Mutating a minibinder against a Microbacteriaceae aminotransferase-fold enzyme

The target is an aminotransferase class I/II-fold pyridoxal phosphate-dependent enzyme from Microbacteriaceae.

Target sequence: MSGTFVTPQPRPELMELPAYRAGKPAAVVPGLTPLKLSSNERSEGPSAAVRARLLEEFAFNRYPDPMNTELCVALAARLGVSAEQIVTESGSLGALRLLLDVLIPRSGGGEAPAEIVYPWRSFEAYPILASVAGATGIPVPLAVDGTNDLEAMADAITPHTRAVFVCTPNNPTGPIITREQFADFMRRVPANVLVIVDEAYTEYVDDPEALDGIVAFSEHSNIAVLRTFSKAHGLAGLRVGYAVVSRELADAMWRIRPTFAVTALAERAAVLALADTEGLAAHVAEVQHGRRAIINALRDVGEHPLESQSNFVWFVPRDPDSFEACAARAAISVRRLDGGIRITVGDAAATERVLALIADAEH

Starting binder sequence: MSEEEEEEELLERLMEELDEVLEEGDEEAYLAFGAILGKEGGFLSDESLELMEEAEEEAPPEAKPYIKAGLEFARRLKRFR

Predicted starting complex, target first:
């Protein structure tokens, strides 16, 4: 036993957490261009014109505005919320972590730990972030149609609950929460419990009954909204996202936010992406078309995909190993989670390749 | 130059920039002004911020959200001081 010398050790509970797993790159197949459809990335980044503006008179050697003033002003103007209610971070993941840092009290003195209710399977980071914040994560299974089961989530609220995560559209399944479902849910949520609406895929929604977290935020005092530039805006590589929260929570978050968390380049790119409304609309329309085509093709071969309002399609194939192997032979990567497969919807060319994969795969 | 004189010069400059943006500006110019106001407006007195709020109320509808956001950001900075 070699326990006679001691080095600095991590907190033991952290060693029990799963590591985040990135989506796989596509297999290399001679004669085929690799196609990564495993991480819900937009198929293309900023246009050449936008890229030229990103570096125009750009000073790599200077720190960013620590408050990201221009981005915050742009977001407030576009969303119709107060600039005092916006907190930027390194992706919406960073914003969520920061929000939990200010929301979850430190455990001690015999008090029971705070609880966080979250939907499961959803975004992989939820149980990790709950644990890092010192809370107990309470997973609630999805409804059979792949939505967040808001009734079961409300049933899981206790006097120790500080937050409930809602993911809409849900990752990895694709369905949204409706305004009516959310209104019913909020009547059951105590006013001192924060409902955190994770809307990473909101730009892809075309269902007129879908919850809009910003509208809900204006109607309730205990809602926070998370959004990102990583998906529809194509800035995954730059790490920029934000939270919309009460003024009180925003003030606390800004006091402890890592200085310079969002780089000057990421801020400028986000501002330019917000201005590119025509490019966003064209991309969203292309994804919406491709997602319908993929769902229809899966149904035509006897599979049962879930309806989706996101930039991906989820189904549980009869033989997930066989489907994944077929995708690999076509130089296409997909995301395998538990027994299901999530396929990112790319551009028209990517969609044609996915349609061919579906036709060729054994069902 | 005294702090009072510096604050008065800041207000005058911001009002002149606002007038220019409202006469010839587009959304990009409105955002740029809103950002300048958000960064520098925290150094304005409460009375001077009220003057900027009055100017915002008379601005064209397309400029208002950016000026309003800038003023709100400026007020946040004042609370932190």
């Amino acid at each position: 036993m070699s326990g006679t010398f001691v080095t600095p050790q991590p907190r033991p509970e952290l060693m029990e957490l799963p590591a985040y797993r990135a989506g796989k790159p596509a297999a290399v197949v001679p004669g085929l261009t690799p196609l990564k459809l495993s991480s819900n990335e937009r198929s293309e980044g900023p246009s050449a014109a936008v890229r030229a503006r990103l570096l125009e008179e750009f000073a790599f050697n200077r720190y960013p505005d620590p408050m990201n003033t221009e981005l915050c002003v742009a977001l407030a103007a576009r969303l119709g919320v107060s600039a005092e209610q916006i907190v930027t971070e390194s992706g919406s993941l960073g914003a969520l972590r920061l929000l939990l840092d200010v929301l979850i009290p430190r455990s001690g003195g015999g008090e029971a730990p705070a609880e966080i209710v979250y939907p499961w399977r959803s975004f992989e980071a939820y149980p990790i972030l709950a644990s890092v914040a010192g809370a107990t994560g309470i997973p609630v299974p999805l409804a059979v149609d792949g939505t967040n089961d808001l009734e079961a989530m409300a049933d899981a609220i206790t006097p120790h609950t500080r937050a409930v995560f809602v993911c809409t559209p849900n990752n990895p399944t694709g369905p949204i929460i409706t305004r009516e479902q959310f209104a019913d849910f909020m009547r059951r949520v105590p006013a001192n419990v924060l409902v955190i609406v994770d809307e990473a895929y909101t730009e892809y929604v075309d269902d007129p009954e879908a919850l809009d977290g910003i509208v809900a935020f204006s109607e309730h005092s205990n809602i926070a909204v998370l959004r990102t530039f990583s998906k529809a805006h194509g800035l995954a590589g730059l790490r920029v996202g934000y939270a919309v929260v009460s003024r009180e929570l925003a003030d606390a978050m800004w006091r402890i936010r890592p200085t310079f968390a969002v780089t000057a380049l990421a801020e400028r790119a986000a501002v330019l992406a917000l201005a590119d409304t025509e490019g966003l609309a064209a991309h969203v329309a292309e994804v919406q078309h491709g997602r319908r085509a993929i769902i229809n093709a899966l149904r035509d071969v006897g599979e049962h995909p879930l309806e989706s309002q996101s930039n991906f399609v989820w189904f549980v194939p009869r033989d997930p190993d066989s489907f994944e192997a077929c995708a690999a032979r076509a130089a296409i990567s997909v995301r395998r989670l538990d027994g299901g497969i999530r396929i990112t919807v790319g551009d028209a060319a990517a969609t044609e390749r996915v349609l061919a994969l579906i036709a060729d795969a054994e069902h | 130059m005294s702090e009072e004189e510096e604050e008065e010069e800041l207000l005058e400059r911001l009002m002149e920039e606002l007038d220019e943006v409202l006469e010839e500006g587009d959304e990009e110019a409105y955002l740029a002004f809103g950002a300048i106001l958000g960064k520098e407006g925290g150094f304005l007195s409460d009375e001077s911020l009220e003057l900027m709020e009055e100017a915002e109320e008379e601005a064209p509808p397309e400029a208002k959200p950016y000026i309003k956001a800038g003023l709100e950001f400026a007020r946040r900075l004042k609370r932190f001081r």

All structures and binding effects described here are computed, and none has been measured in a laboratory.

In round 1, the binder with L31->Y and R79->I is predicted to fall far short of the starting design. L31, on the binder's second helix, normally lies against target E70, V73 and A74, while R79, on its fourth, forms salt bridges with target E84 and D251. The mutant cannot be placed reliably, so the added bulk, the lost charge or both could be responsible.

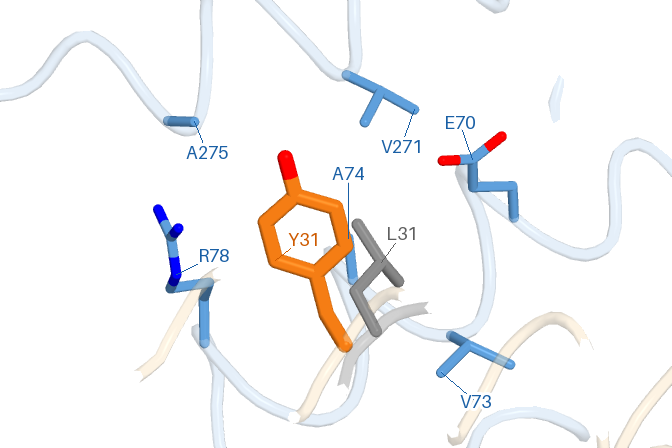
L31->Y, with the old side chain in gray, the new one in orange, and target residues including E70, V73 and A74 in blue. In every panel, a dashed line is a polar contact in that particular model; the text follows the consensus of the predictions, so the two can differ.

With E72->R and R79->D in round 2, predicted binding weakens sharply. On the fourth helix, R72 keeps a hydrogen bond to target S82 but loses the glutamate's packing there and its bond to the A83 backbone. D79 gives up the salt bridges to target E84 and D251, as one expects of an acid facing acids. Either charge reversal could be costly.

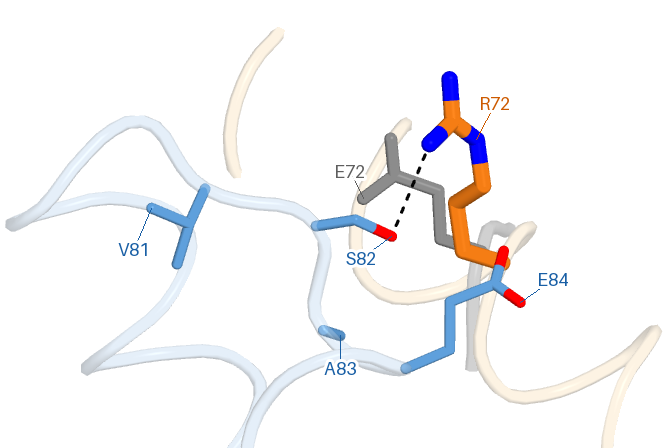
E72->R beside target S82, A83 and E84.

Against the starting design, K39->A and Y66->A in round 3 greatly lower predicted affinity. Binder K39 had rested on target T69, and binder Y66 on target A77. Trimming both presumably removes useful packing, though there is no trustworthy model of this complex to confirm it.

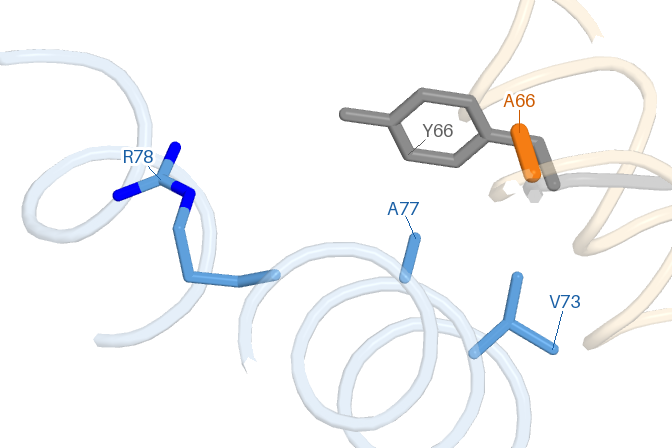
Y66->A near target V73, A77 and R78.

Introducing E23->D and A35->S in round 4 is expected to leave binding about the same. Position 23, on the binder's first helix, has no lasting contact with the target either way, and serine at 35 sits against target E70 as alanine did. Neither mutation is kept.

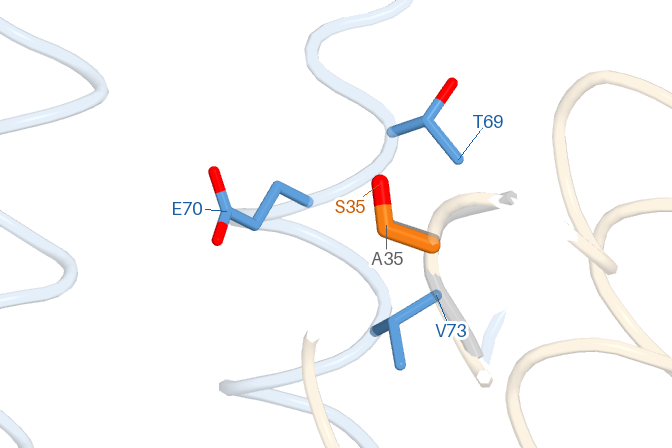
A35->S with target T69, E70 and V73.

For the E72->D variant in round 5, modelled binding is essentially unchanged. Aspartate retains the hydrogen bond to target S82, loses the one to the A83 backbone and lies near the negative charge of E84. These differences appear to cost little overall, but with no gain, E72 stays.

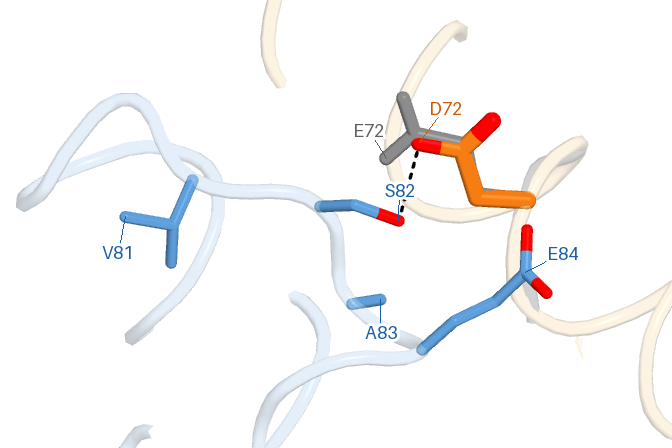
E72->D beside target S82, A83 and E84.

In round 6, the binder with L31->E is predicted to underperform the starting design by a wide margin. Glutamate still touches target A74 and gains a salt bridge to R78, but no longer covers E70 and V73. The ion pair apparently cannot replace leucine's nonpolar packing along this target helix.

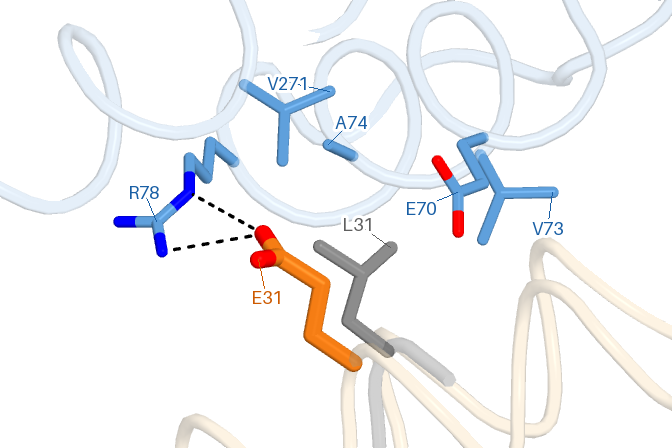
L31->E among target E70, V73, A74 and R78.

With R76->M in round 7, predicted binding improves. The arginine, on the fourth helix, lay against target E84 and W254 and hydrogen-bonded to the E84 backbone. Methionine gives up that bond, keeps the packing and adds target M67, which binder F80 now also touches. A flexible nonpolar chain probably suits this methionine and tryptophan patch, even though binder E72 loses its hydrogen bond to target S82. This becomes the best design so far.

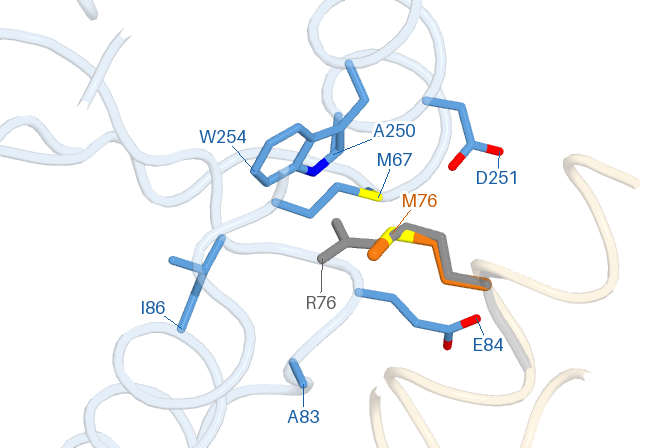
R76->M with target M67, E84 and W254.

From that new baseline, E28->M and F80->A in round 8 lower predicted affinity steeply. Binder E28 had a salt bridge to target R53, which methionine only grazes. Alanine at 80 loses the ring's contacts with target M67, D251 and W254. Nearby, binder M76 parts from target M67, and binder R79 loses its bridge to target D251. F80 may brace this patch, but its share cannot be separated from that of E28.

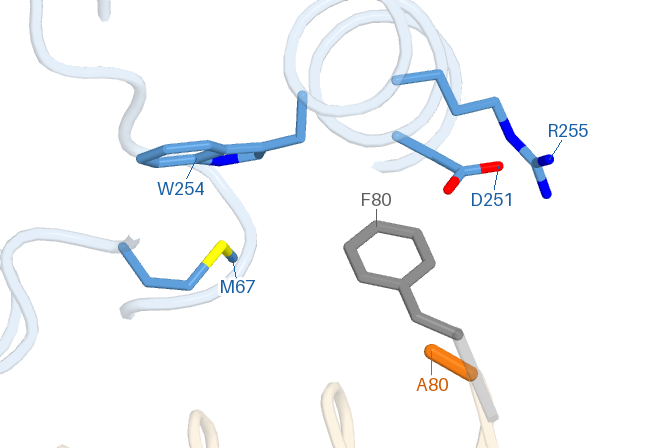
F80->A with target M67, D251, W254 and R255.

Introducing E72->D in round 9, now alongside M76, is predicted to leave binding intact. Aspartate trades packing on target S82 and the A83 backbone bond for a hydrogen bond to S82, again close to target E84. Either acid seems adequate, and E72 is retained.

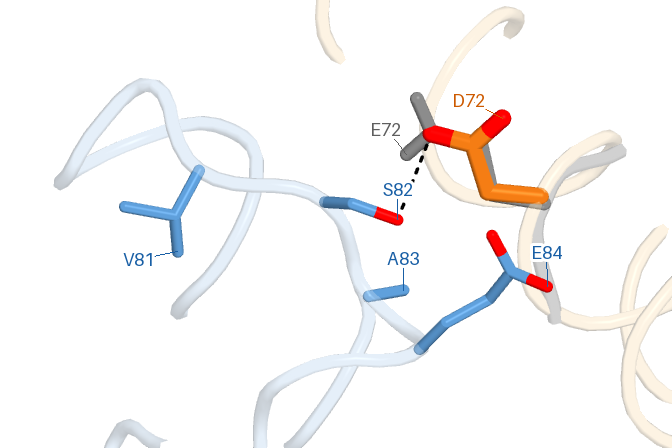
E72->D next to target V81 through E84.

For the A69->L variant in round 10, computed binding deteriorates severely. Binder A69, on the fourth helix, sits against target V73, and with leucine no dependable bound arrangement emerges. A plausible reading is that the helices approach too closely here for a large side chain.

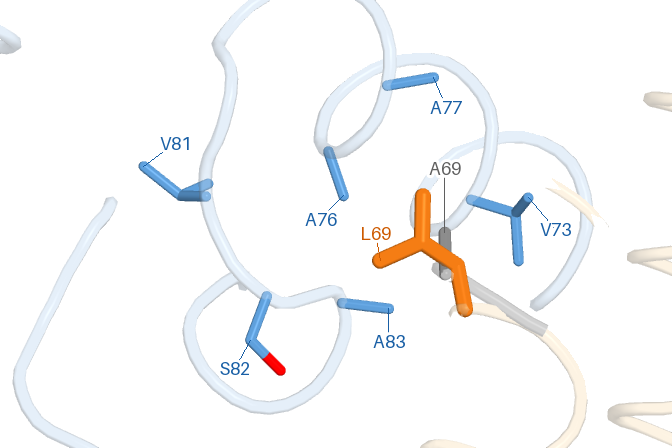
A69->L near target V73, A76 and A77.

In round 11, the binder with F73->H and L77->R is predicted to outbind the best design so far. Both lie on the fourth helix. Histidine preserves phenylalanine's contacts with target M67, T69, C72 and A83 and adds a hydrogen bond to T69. Arginine keeps leucine's contact with target M67 while forming a salt bridge to D65 and its own hydrogen bond to T69. The gain probably comes from adding polar partners without sacrificing packing, although neither mutation can be credited alone. Both are carried forward with M76.

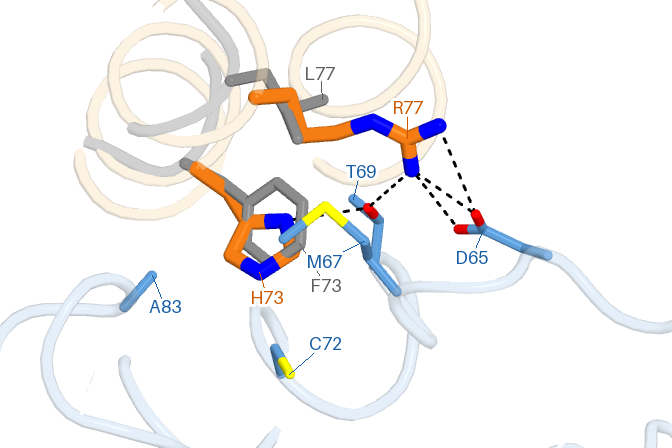
F73->H and L77->R with target D65, M67, T69, C72 and A83.

With L31->E and H73->F in round 12, modelled binding weakens greatly. E31 again exchanges packing on target E70 and V73 for a salt bridge to R78. Phenylalanine at 73 picks up target V73 but cannot hydrogen-bond to T69, and binder K39 loses a contact with target D65. Since L31->E was very damaging alone, this says little about the histidine's worth.

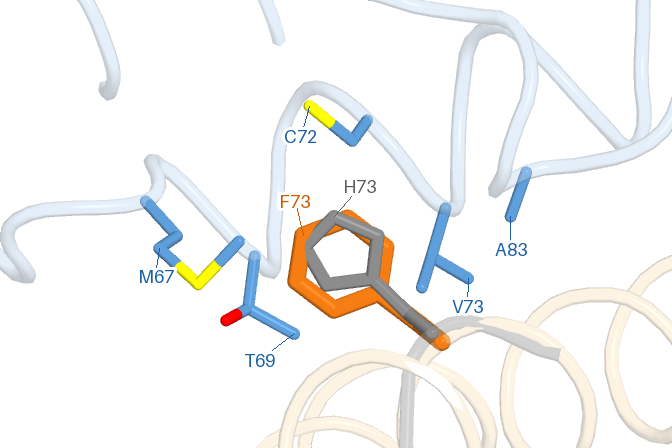
H73->F among target M67, T69, C72 and V73.

Relative to the best design so far, A69->V and M76->N in round 13 cut predicted affinity heavily. Valine reaches target A76 and A77 as well as V73, while asparagine keeps target E84 but loses M67 and W254. Elsewhere, binder L31 leaves target E70, binder P65 leaves target A77, and binder H73 swaps target M67 for V73. Valine may be nudging the helices out of position while asparagine uncovers the nonpolar patch.

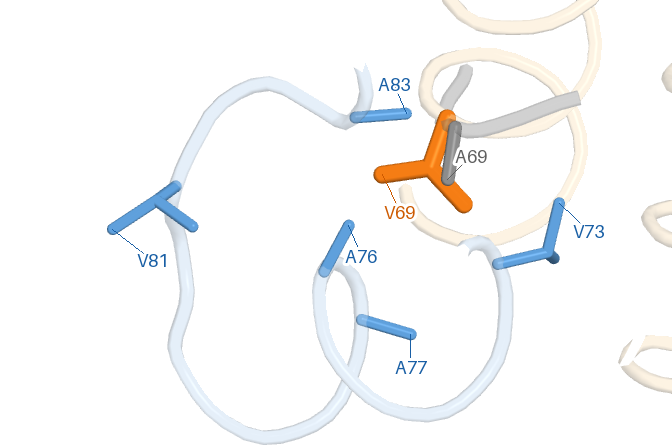
A69->V facing target V73, A76 and A77.

Introducing G38->Y and P65->Y in round 14 is expected to lower binding drastically. Binder G38, on the second helix, only brushes target T69, and binder P65, early in the fourth, rests on target A77. The large rings might crowd the interface or disturb the binder's fold, but the modelled complex is too uncertain to tell.

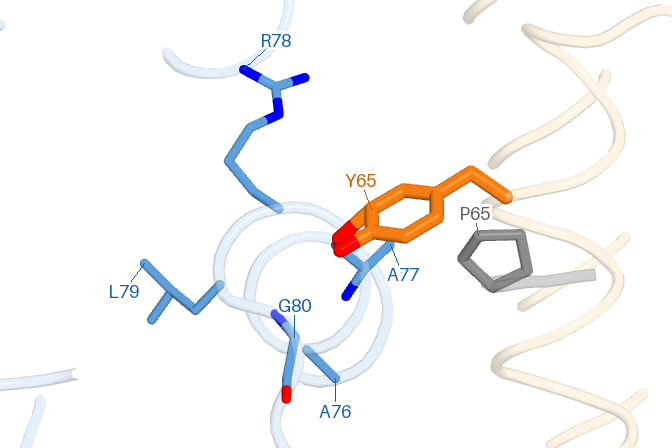
P65->Y near target A76, A77 and R78.

For the variant with E72->H and R77->K in round 15, predicted binding deteriorates. Histidine hydrogen-bonds to target S82 and touches E84, but loses the A83 backbone bond. Lysine keeps the contacts with target M67 and T69 yet forms no salt bridge to D65. Binder K39 also loses D65, while binder R79 comes against target R247. Lysine's shorter reach could explain the drop, though the histidine may contribute.

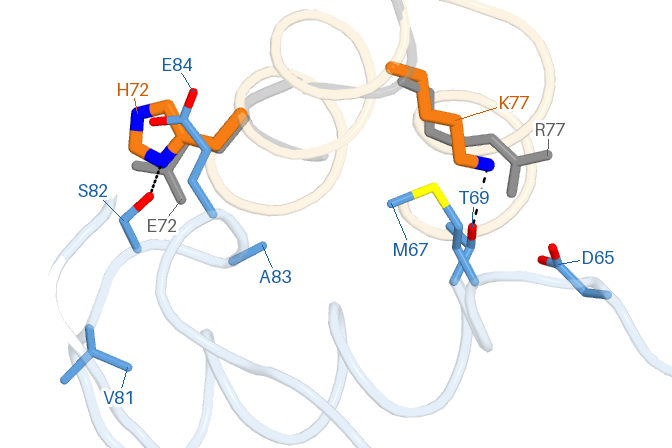
E72->H and R77->K with target D65, M67, T69, S82 and E84.

In round 16, the binder with M76->Y is predicted to underperform the best design so far. Tyrosine still lies against target M67, E84 and W254 and adds hydrogen bonds to D251 and the backbone of A250 and D251. Binder R79 is no longer near the like charge of target R247, and binder F80 loses target D251. These contacts do not readily explain the decline, although the rigid ring may displace its neighbors.

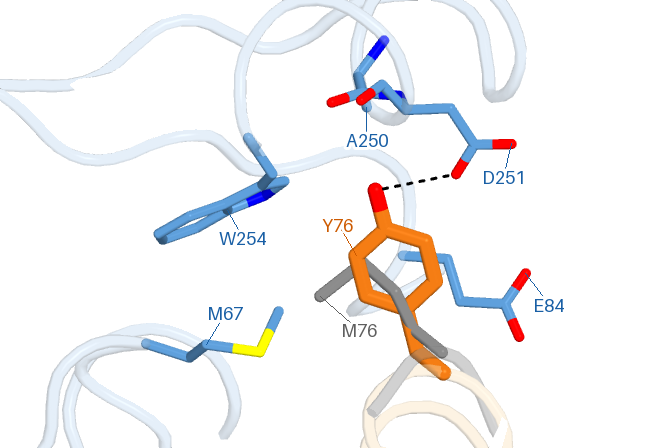
M76->Y among target M67, E84, A250, D251 and W254.

The best design overall comes from round 11 and carries F73->H, R76->M and L77->R. It is predicted to bind far better than the starting design, with a confidently modelled interface.

Final binder sequence: MSEEEEEEELLERLMEELDEVLEEGDEEAYLAFGAILGKEGGFLSDESLELMEEAEEEAPPEAKPYIKAGLEHARMRKRFR

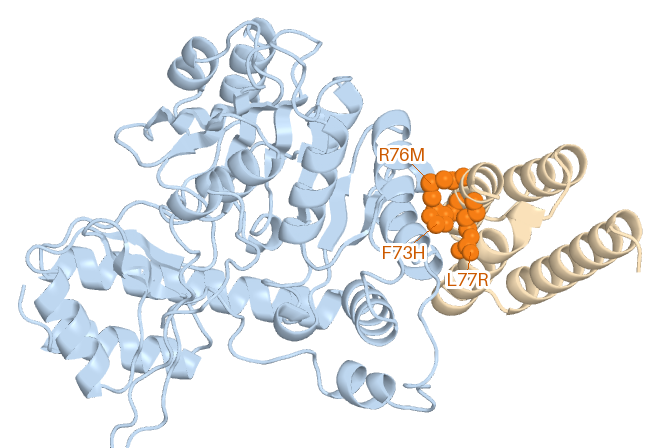
The final complex, with the target in pale blue, the binder in pale orange and the side chains changed from the start as orange spheres.

The predictions favor a binder that meets this target with its second and fourth helices and preserves packing while adding polar contacts. Along the target helix from T69 to A77, that means nonpolar leucine at binder position 31, alanine at 69 and a small residue at 35, flanked by K39, P65 and Y66. The patch around target M67 and W254 suits flexible, nonpolar methionine at 76, with the ring of F80 beside it. Binder H73 and R77 together pack while bonding to target T69, with the arginine also reaching D65. At the edges, the favored design keeps binder E28 opposite target R53, binder R79 opposite target E84 and D251, and an acid at 72 beside target S82.

The predictions argue against glutamate at 31, leucine at 69 and tyrosine at 76, each unfavorable alone. Paired mutations suggest, less directly, avoiding bulk at 31, 38 and 65, truncation at 39, 66 and 80, a short polar residue at 76, and the loss of existing salt bridges.